# Shaping a minibinder against an AraC effector-binding domain

The starting design is a 73-residue, four-helix minibinder whose second helix lies along its target, a bacterial AraC effector-binding domain-containing protein. All structures and binding effects described here are computed, not measured.

Target sequence: MEIREVKEQRTLAMRFTTPVSKLSAIMGQHYGEIAAFMQQKGIPFAGAPFALYHNMDMEALDVEIGFPVQKAVEGDDRIQAGTLPGGRVLYTLYTGPYSEIEKPYGELMDYIQKHKLKTASVSYEYYLNDPATTPEKELRTEIYFPLED

Starting design: GLSEEELAEAIQEGYRRFMRRYAESGATPAERAFVARAILQLINELDSLELSLEVIEALEAGEPPNEVFRRFQ

Predicted structure:
Amino acid sequence: MEIREVKEQRTLAMRFTTPVSKLSAIMGQHYGEIAAFMQQKGIPFAGAPFALYHNMDMEALDVEIGFPVQKAVEGDDRIQAGTLPGGRVLYTLYTGPYSEIEKPYGELMDYIQKHKLKTASVSYEYYLNDPATTPEKELRTEIYFPLED
Amino acid sequence: GLSEEELAEAIQEGYRRFMRRYAESGATPAERAFVARAILQLINELDSLELSLEVIEALEAGEPPNEVFRRFQ
């Protein structure tokens, strides 16, 4: 667990509202749609898929998902160019099942409180390997909390 | 009142107890992941150990998570 300086990251993404109960299915569908769009347009993937969380409403979760891109690109009315915030971030790498992700979140909470850090109103995750081909205990999730100075 | 260290310890222990009970109540992995992140996000936005403990105590008292998140925002 560490504080890093990161660059602002260009993305292609969809931002949508969904109940949490539908999130997994919609994420799979939308990641597939974005990946197909990028392949069709010849846009290289610059990293793993990400999710950026904008609110805390379980019935109307405001979430943005997509892929990092290396250069400025044009999207369409649904798949839009955006960014992940640059600057100082609190970072950790979690290895394990998604069902146990409350453990690294508890550790992040403890770290923030002990070091008296102030975080921005958004957070994001990268999903480094494919759950379809990776045992649950080997799943790797990067968790980022942008810091306010 | 409690010291900052005592508040932080109470928040952490309450979080662990709540998340354990939430899992045992049949919450799905997606619900547990969301709720864990939402608790952290809310606590960061409140920027107050006293209010953060109130959030944890409300969750432990059985108040539904989405109602807690809405009430403290």
């Amino acid at each position: 667990m560490e504080i890093r300086e990161v660059k602002e990251q260009r993305t292609l993404a969809m931002r949508f509202t969904t109940p949490v109960s539908k999130l997994s299915a919609i994420m799979g569908q939308h990641y597939g749609e974005i990946a197909a769009f990028m392949q069709q347009k010849g846009i290289p993937f610059a990293g793993a898929p990400f999710a950026l969380y904008h609110n805390m409403d379980m019935e109307a979760l405001d979430v943005e998902i997509g892929f990092p891109v290396q250069k400025a690109v044009e999207g369409d009315d649904r798949i839009q160019a955006g960014t992940l915030p640059g600057g100082r971030v609190l970072y950790t790498l979690y290895t394990g099942p998604y069902s146990e992700i409350e453990k690294p979140y508890g550790e992040l909470m403890d770290y923030i409180q002990k070091h008296k850090l102030k975080t921005a109103s958004v957070s994001y995750e990268y999903y480094l390997n494919d759950p379809a081909t990776t045992p649950e205990k080997e799943l790797r999730t990067e968790i980022y909390f942008p810091l306010e100075d | 009142g409690l010291s900052e260290e005592e508040l932080a310890e109470a928040i952490q222990e309450g979080y662990r107890r709540f998340m354990r009970r939430y899992a045992e109540s049949g919450a799905t992995p997606a619900e547990r992941a969301f709720v864990a992140r939402a608790i952290l996000q809310l606590i960061n936005e409140l920027d107050s150990l006293e209010l953060s403990l109130e959030v944890i105590e409300a969750l432990e008292a059985g108040e539904p998570p989405n109602e807690v998140f809405r009430r403290f925002q």

On binder helix 2, F34 rests against the target's M56–M58 loop, while A36, R37 and L40 gather around target Y105. Binder helix 1 follows the target helix carrying E102, M109 and Q113, and helix 4 reaches the acidic target residues D57 and E59. Each round mutates the running best, initially the starting design.

## Helix 2 and its flanking helices

Round 1. In the A36E variant, the predicted bond with the target is far weaker than in the running best. Alanine fits against target E102 and Y105. Glutamate adds a hydrogen bond to the target's G106 backbone, but puts a negative charge beside E102, and binder Q12 and Y15 lose their hydrogen bonds to the target backbone. Crowding and repulsion probably both contribute.

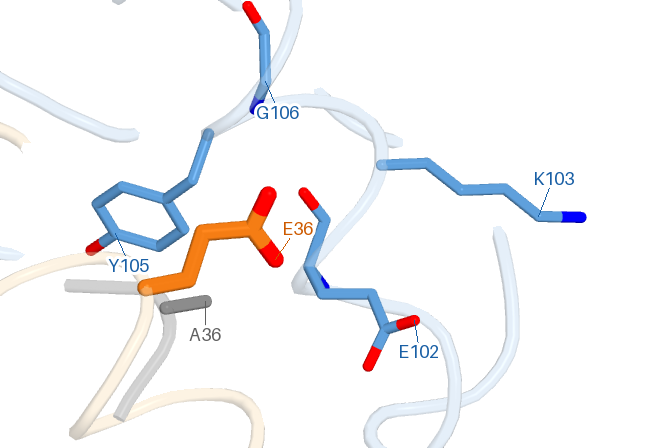
A36E beside target E102, Y105 and G106, with the old side chain gray, the new one orange and target residues blue. Here and below, any dashes link polar atoms that lie close in one sampled model; a bond that most other predictions lack is treated as absent in the text.

Round 2. Predicted affinity after E4H and P65I is reduced. Histidine gives up the salt bridge to target K116, while isoleucine settles closer against target M58. The lost charge pair may outweigh the added packing, although neither mutation is tested alone.

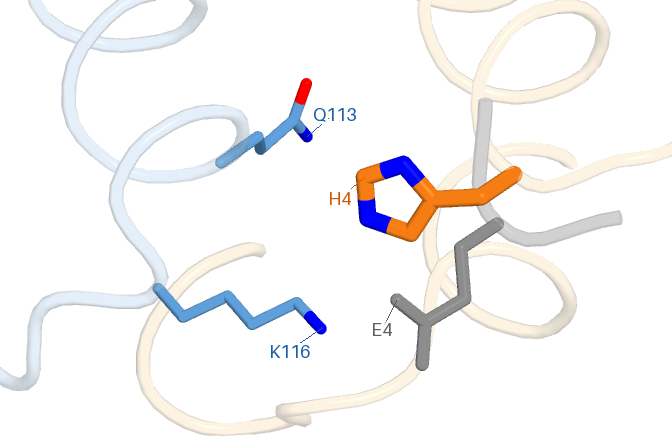
E4H with target Q113 and K116.

Round 3. The computed affinity conferred by F34Y and Q73I trails that of the running best. Tyrosine keeps phenylalanine's neighbors and hydrogen-bonds to the backbone of target N55, M56 and D57. Isoleucine, like glutamine, touches target M56. The contacts do not explain the loss, though burying a hydroxyl can cost more than its hydrogen bonds repay.

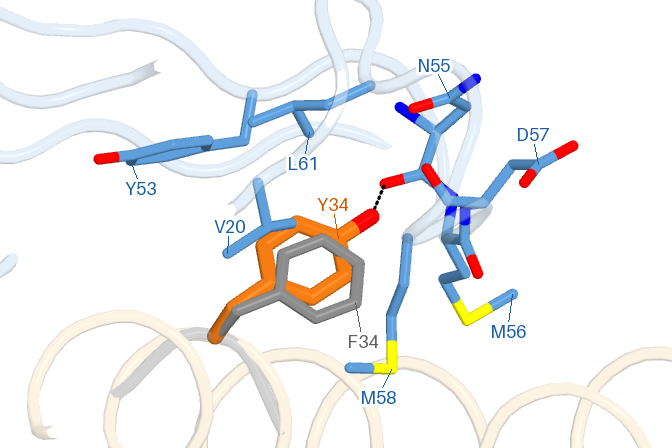
F34Y among target V20, L61 and the N55–M58 loop.

Round 4. The variant with Y15W and A36T is predicted to be a far weaker binder than the running best. Tryptophan loses tyrosine's packing and backbone hydrogen bond with target E102. Threonine brings a branched side chain against target E102 and Y105, and binder L40 loses contact with Y105. Either mutation could be responsible.

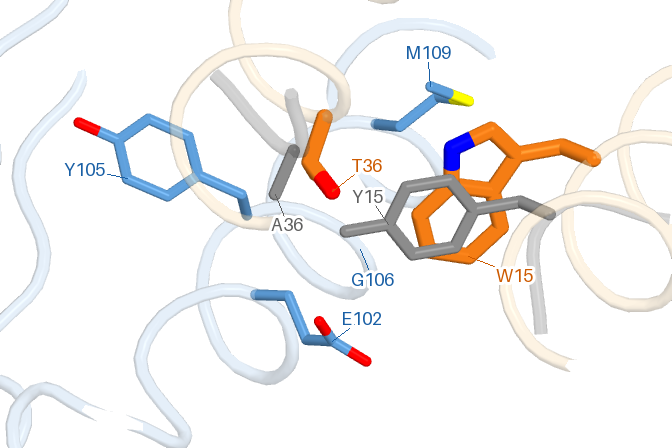
Y15W and A36T with target E102, Y105, G106 and M109.

Round 5. With A36R, modelled binding is far weaker than in the running best. Arginine keeps alanine's neighbors and reaches target I101, but forms no salt bridge with target E102. Since both charges fare badly here, size is the likely constraint.

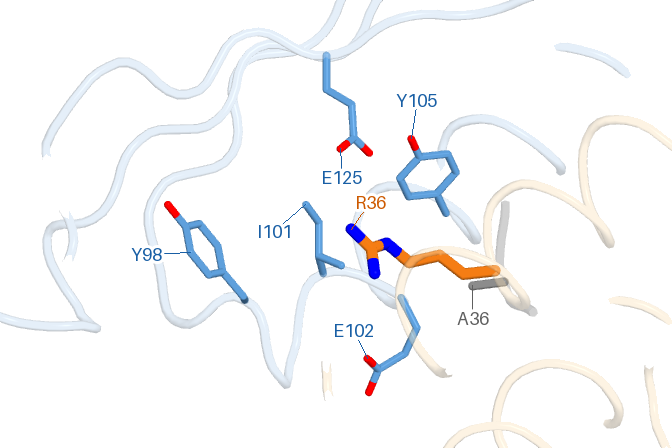
A36R beside target I101, E102 and Y105.

Round 6. Expected affinity after R37K is reduced. Both side chains lie against target Y53 and Y105, so the contacts offer no clear cause. With charge conserved, arginine's flat guanidinium group may simply suit these aromatic neighbors better.

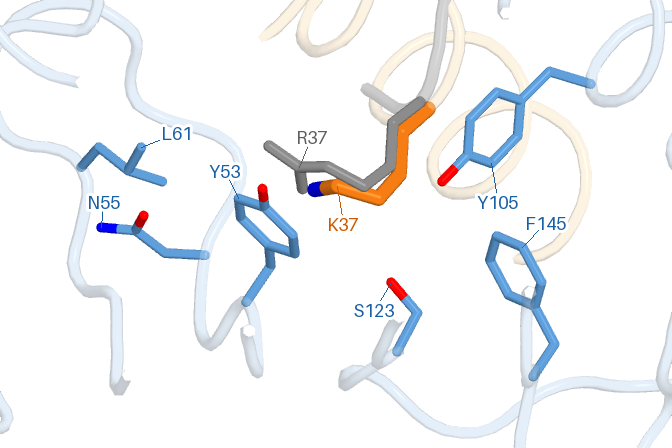
R37K with target Y53 and Y105.

Round 7. The predicted affinity conferred by L40F and F69H falls below that of the running best. Leucine occupies a hydrophobic patch formed by target Y105, L108, M109, I112 and F145. Phenylalanine also reaches target T119, while histidine leans on target M56. Binder Q41 loses its hydrogen bond to the target's A120 backbone, and binder Q73 leaves M56, suggesting that the pair disturbs the surrounding fit.

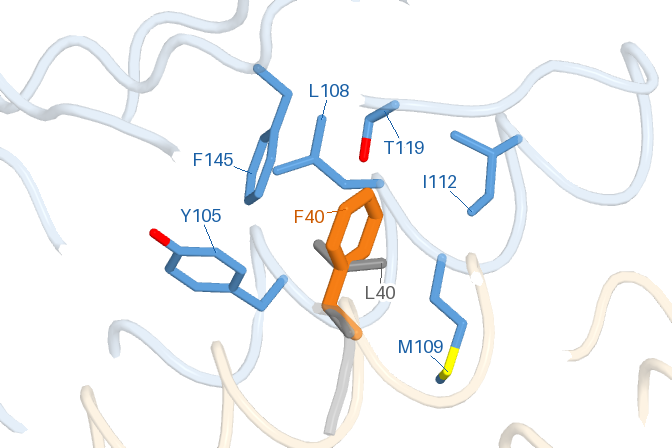
L40F among target Y105, L108, M109, I112, T119 and F145.

Round 8. The Q41K variant is predicted to bind about as well as the running best. Lysine stays against target M56 and hydrogen-bonds to the target backbone at S121 instead of A120. Binder R37 gains a salt bridge to target E125. One long hydrogen-bond donor apparently substitutes for another.

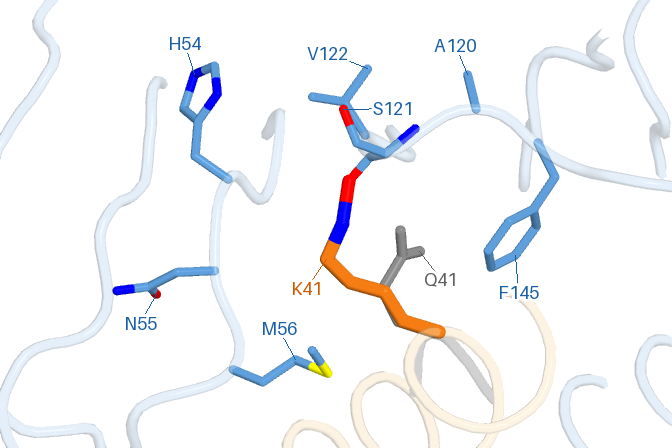
Q41K near target M56, A120 and S121.

Round 9. With Y15K and R37Y, predicted binding is far weaker than in the running best. The mutations remove the ring lying on target E102, G106 and M109 and the arginine beside target Y53 and Y105. This variant cannot be placed reliably on the target, so its contacts cannot be interpreted.

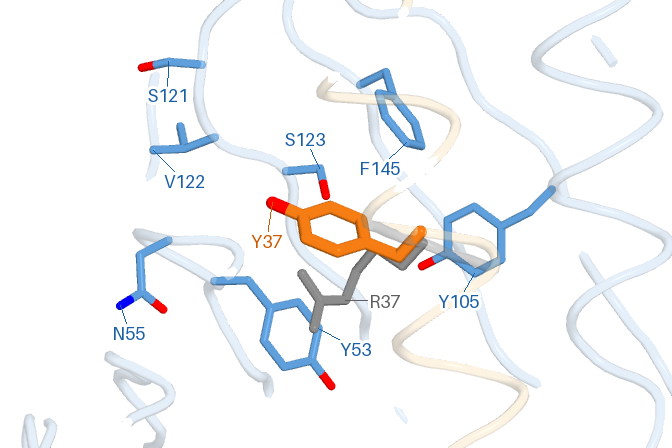
R37Y with target Y53, Y105 and F145.

Round 10. Computed affinity after F69Y is sharply reduced. Phenylalanine only grazes target M56 and M58, whereas tyrosine presses against M56. Despite gains elsewhere, binder N66 loses its hydrogen bond and binder R70 its salt bridge to target D57. The added hydroxyl may unsettle helix 4 against this loop.

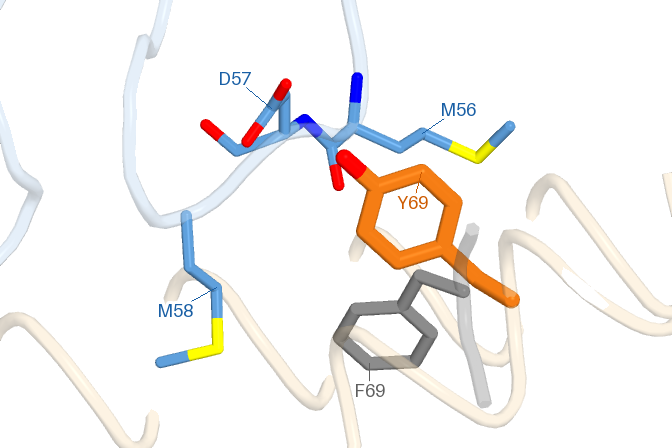
F69Y beside target M56, D57 and M58.

## Along the target helix around M109

Round 11. The predicted affinity conferred by A8R exceeds that of the running best. Alanine scarcely reaches target Q113. Arginine spans the gap, forming a salt bridge with target D110 and lying along Q113 and K114, so both length and charge appear useful. Binder I43 now meets target M109 and Q113, and binder S52 hydrogen-bonds to Q113. A8R is carried forward.

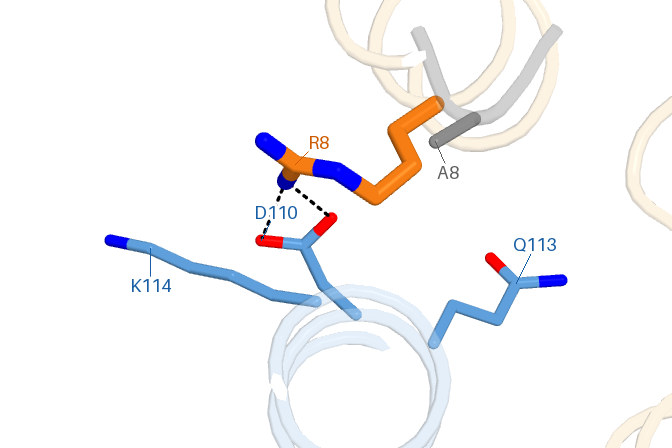
A8R with target D110, Q113 and K114.

Round 12. The Y15F variant is modelled as a weaker binder than the running best. The ring still covers target G106 and M109 and now touches Y105, but loses its packing and backbone hydrogen bond with target E102. The tyrosine hydroxyl probably helps anchor helix 1.

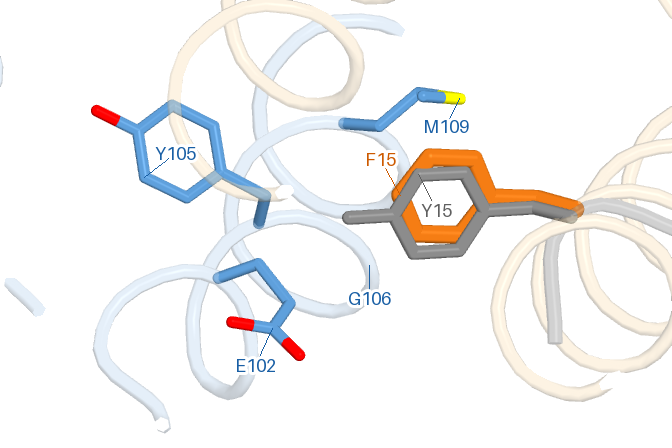
Y15F beside target E102, Y105, G106 and M109.

Round 13. In the I43N variant, the predicted bond with the target is about as strong as in the running best. Asparagine keeps contact with target M109 but not Q113, while binder I39 gains contact with M109. A large hydrophobic residue seems unnecessary at binder position 43, though the running best keeps isoleucine.

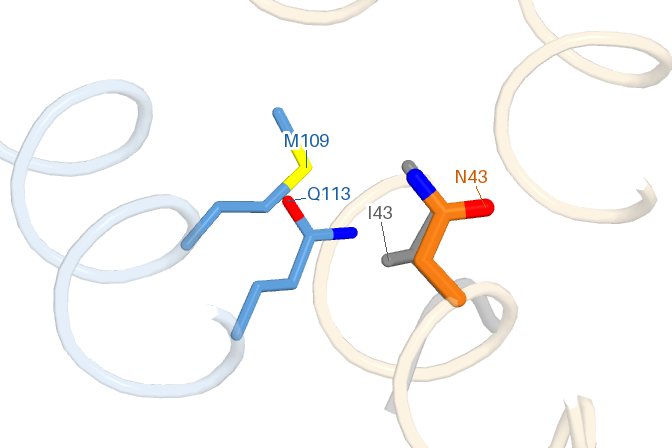
I43N with target M109 and Q113.

## The length of helix 2 and its neighbors

Round 14. Predicted affinity after A30V and I43A is improved. Binder A30 only brushes target V20 and S24, whereas valine makes a hydrophobic contact with target L23. The new A43 retains target M109 but releases Q113. Binder E31 and I39 gain contacts with target V20 and M109, respectively. Filling the space beside L23 is a plausible benefit, but neither mutation is isolated. Both are carried forward with A8R.

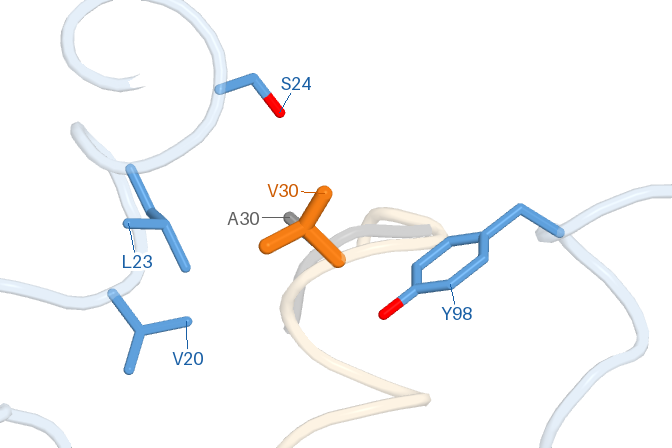
A30V near target V20, L23, S24 and Y98.

Round 15. The computed affinity conferred by F34W and I39L trails far behind that of the running best. Tryptophan reaches target L23 and Y53 but leaves D57, and leucine largely withdraws from target M109. Farther away, the salt bridges from binder E4 and R8 to target K116 and D110 disappear. The pair may shift how the whole binder sits.

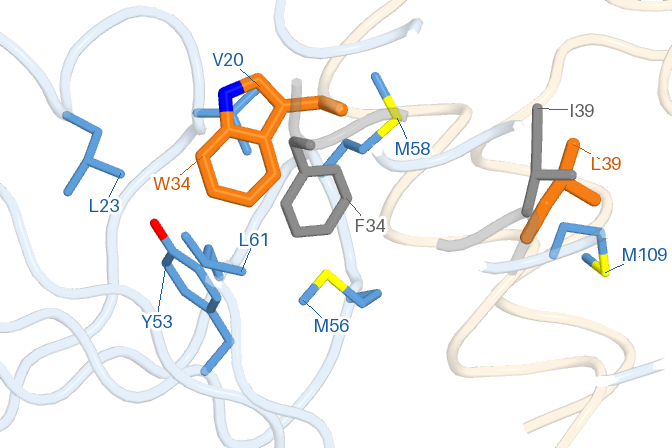
F34W and I39L with target L23, Y53, M56, M58 and M109.

Round 16. The I11F variant is expected to be a weaker binder than the running best. The ring touches target M109 just as isoleucine does, gaining no new partner. Binder L40 loses contact with target Y105, and binder S52 its hydrogen bond to target Q113, suggesting that the bulk disturbs nearby packing.

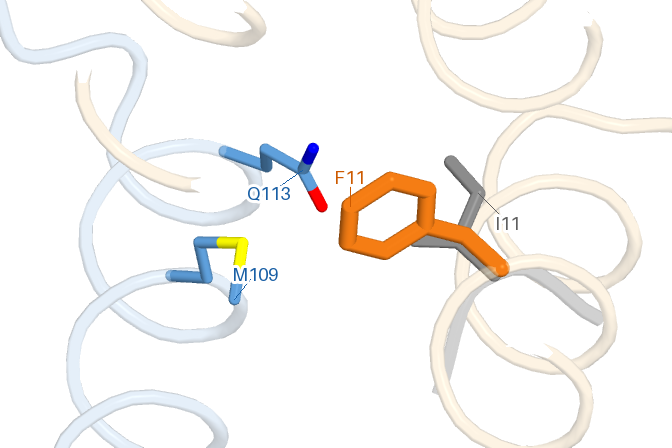
I11F beside target M109 and Q113.

Round 17. With A43D, modelled binding is weaker than in the running best. Aspartate stays on target M109 and hydrogen-bonds to target Q113, but binder S52 loses its own bond to Q113 and binder I11 leaves M109. Since neutral asparagine is tolerated earlier, the likely cost is placing a charge against methionine.

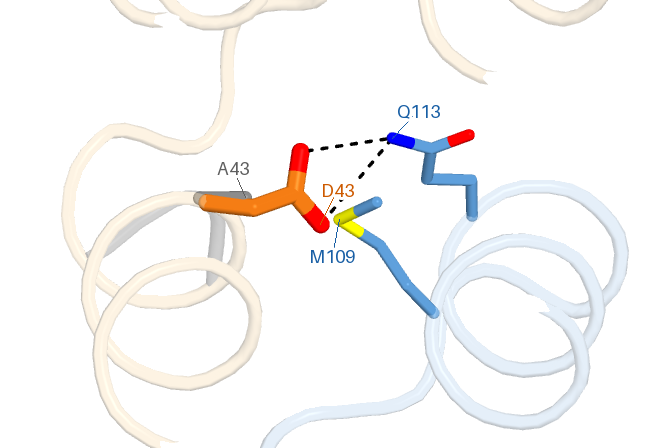
A43D with target M109 and Q113.

Round 18. The variant with R32S and Q41I is about the same as the running best in predicted binding. Serine loses arginine's hydrogen bond to the target's S99 backbone. Isoleucine keeps glutamine's current packing against target M56 and F145 but cannot hydrogen-bond to target T119. These bonds may matter little, or the mutations may offset each other. Neither is kept.

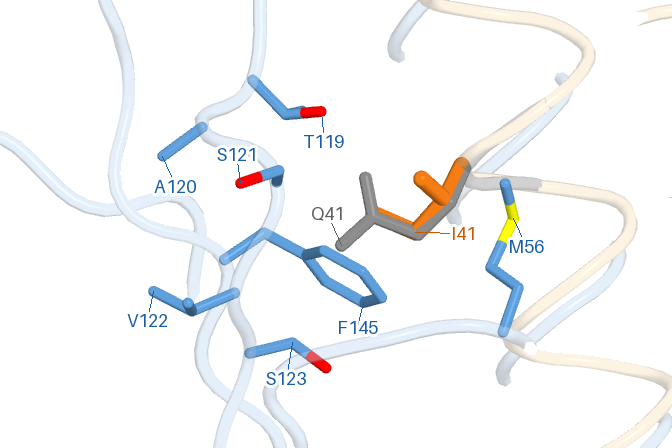
Q41I among target M56, T119 and F145.

## The interface as a whole

The best design overall comes from round 14. It carries A8R, A30V and I43A, and is predicted to bind far better than the starting design.

Final design: GLSEEELREAIQEGYRRFMRRYAESGATPVERAFVARAILQLANELDSLELSLEVIEALEAGEPPNEVFRRFQ

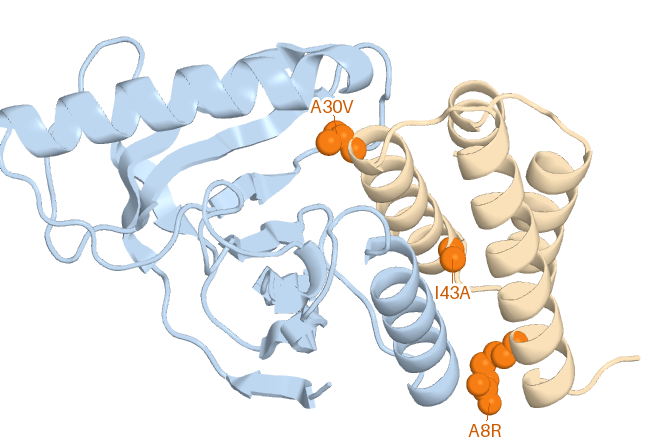
The final complex, with the target pale blue, the binder pale orange and side chains that differ from the start as orange spheres.

The predictions favor a closely fitted helix 2: binder F34 against the target's M56–M58 loop, a small A36 beside target E102, R37 against target Y53 and Y105, and L40 in the hydrophobic patch. They also favor valine at binder position 30, facing target L23, together with alanine at 43, facing target M109. Binder position 41 appears more permissive.

Around this core, they favor binder I11 on target M109, binder Y15 bonded to the target backbone, and complementary charges: binder E4 with target K116, binder R8 with target D110, and binder R70 with target D57 and E59. They disfavor long, charged residues at binder position 36, aspartate at 43, phenylalanine at 11 and tyrosine at 69. Larger side chains at binder positions 34 and 40 also look unpromising, although that evidence comes only from paired mutations.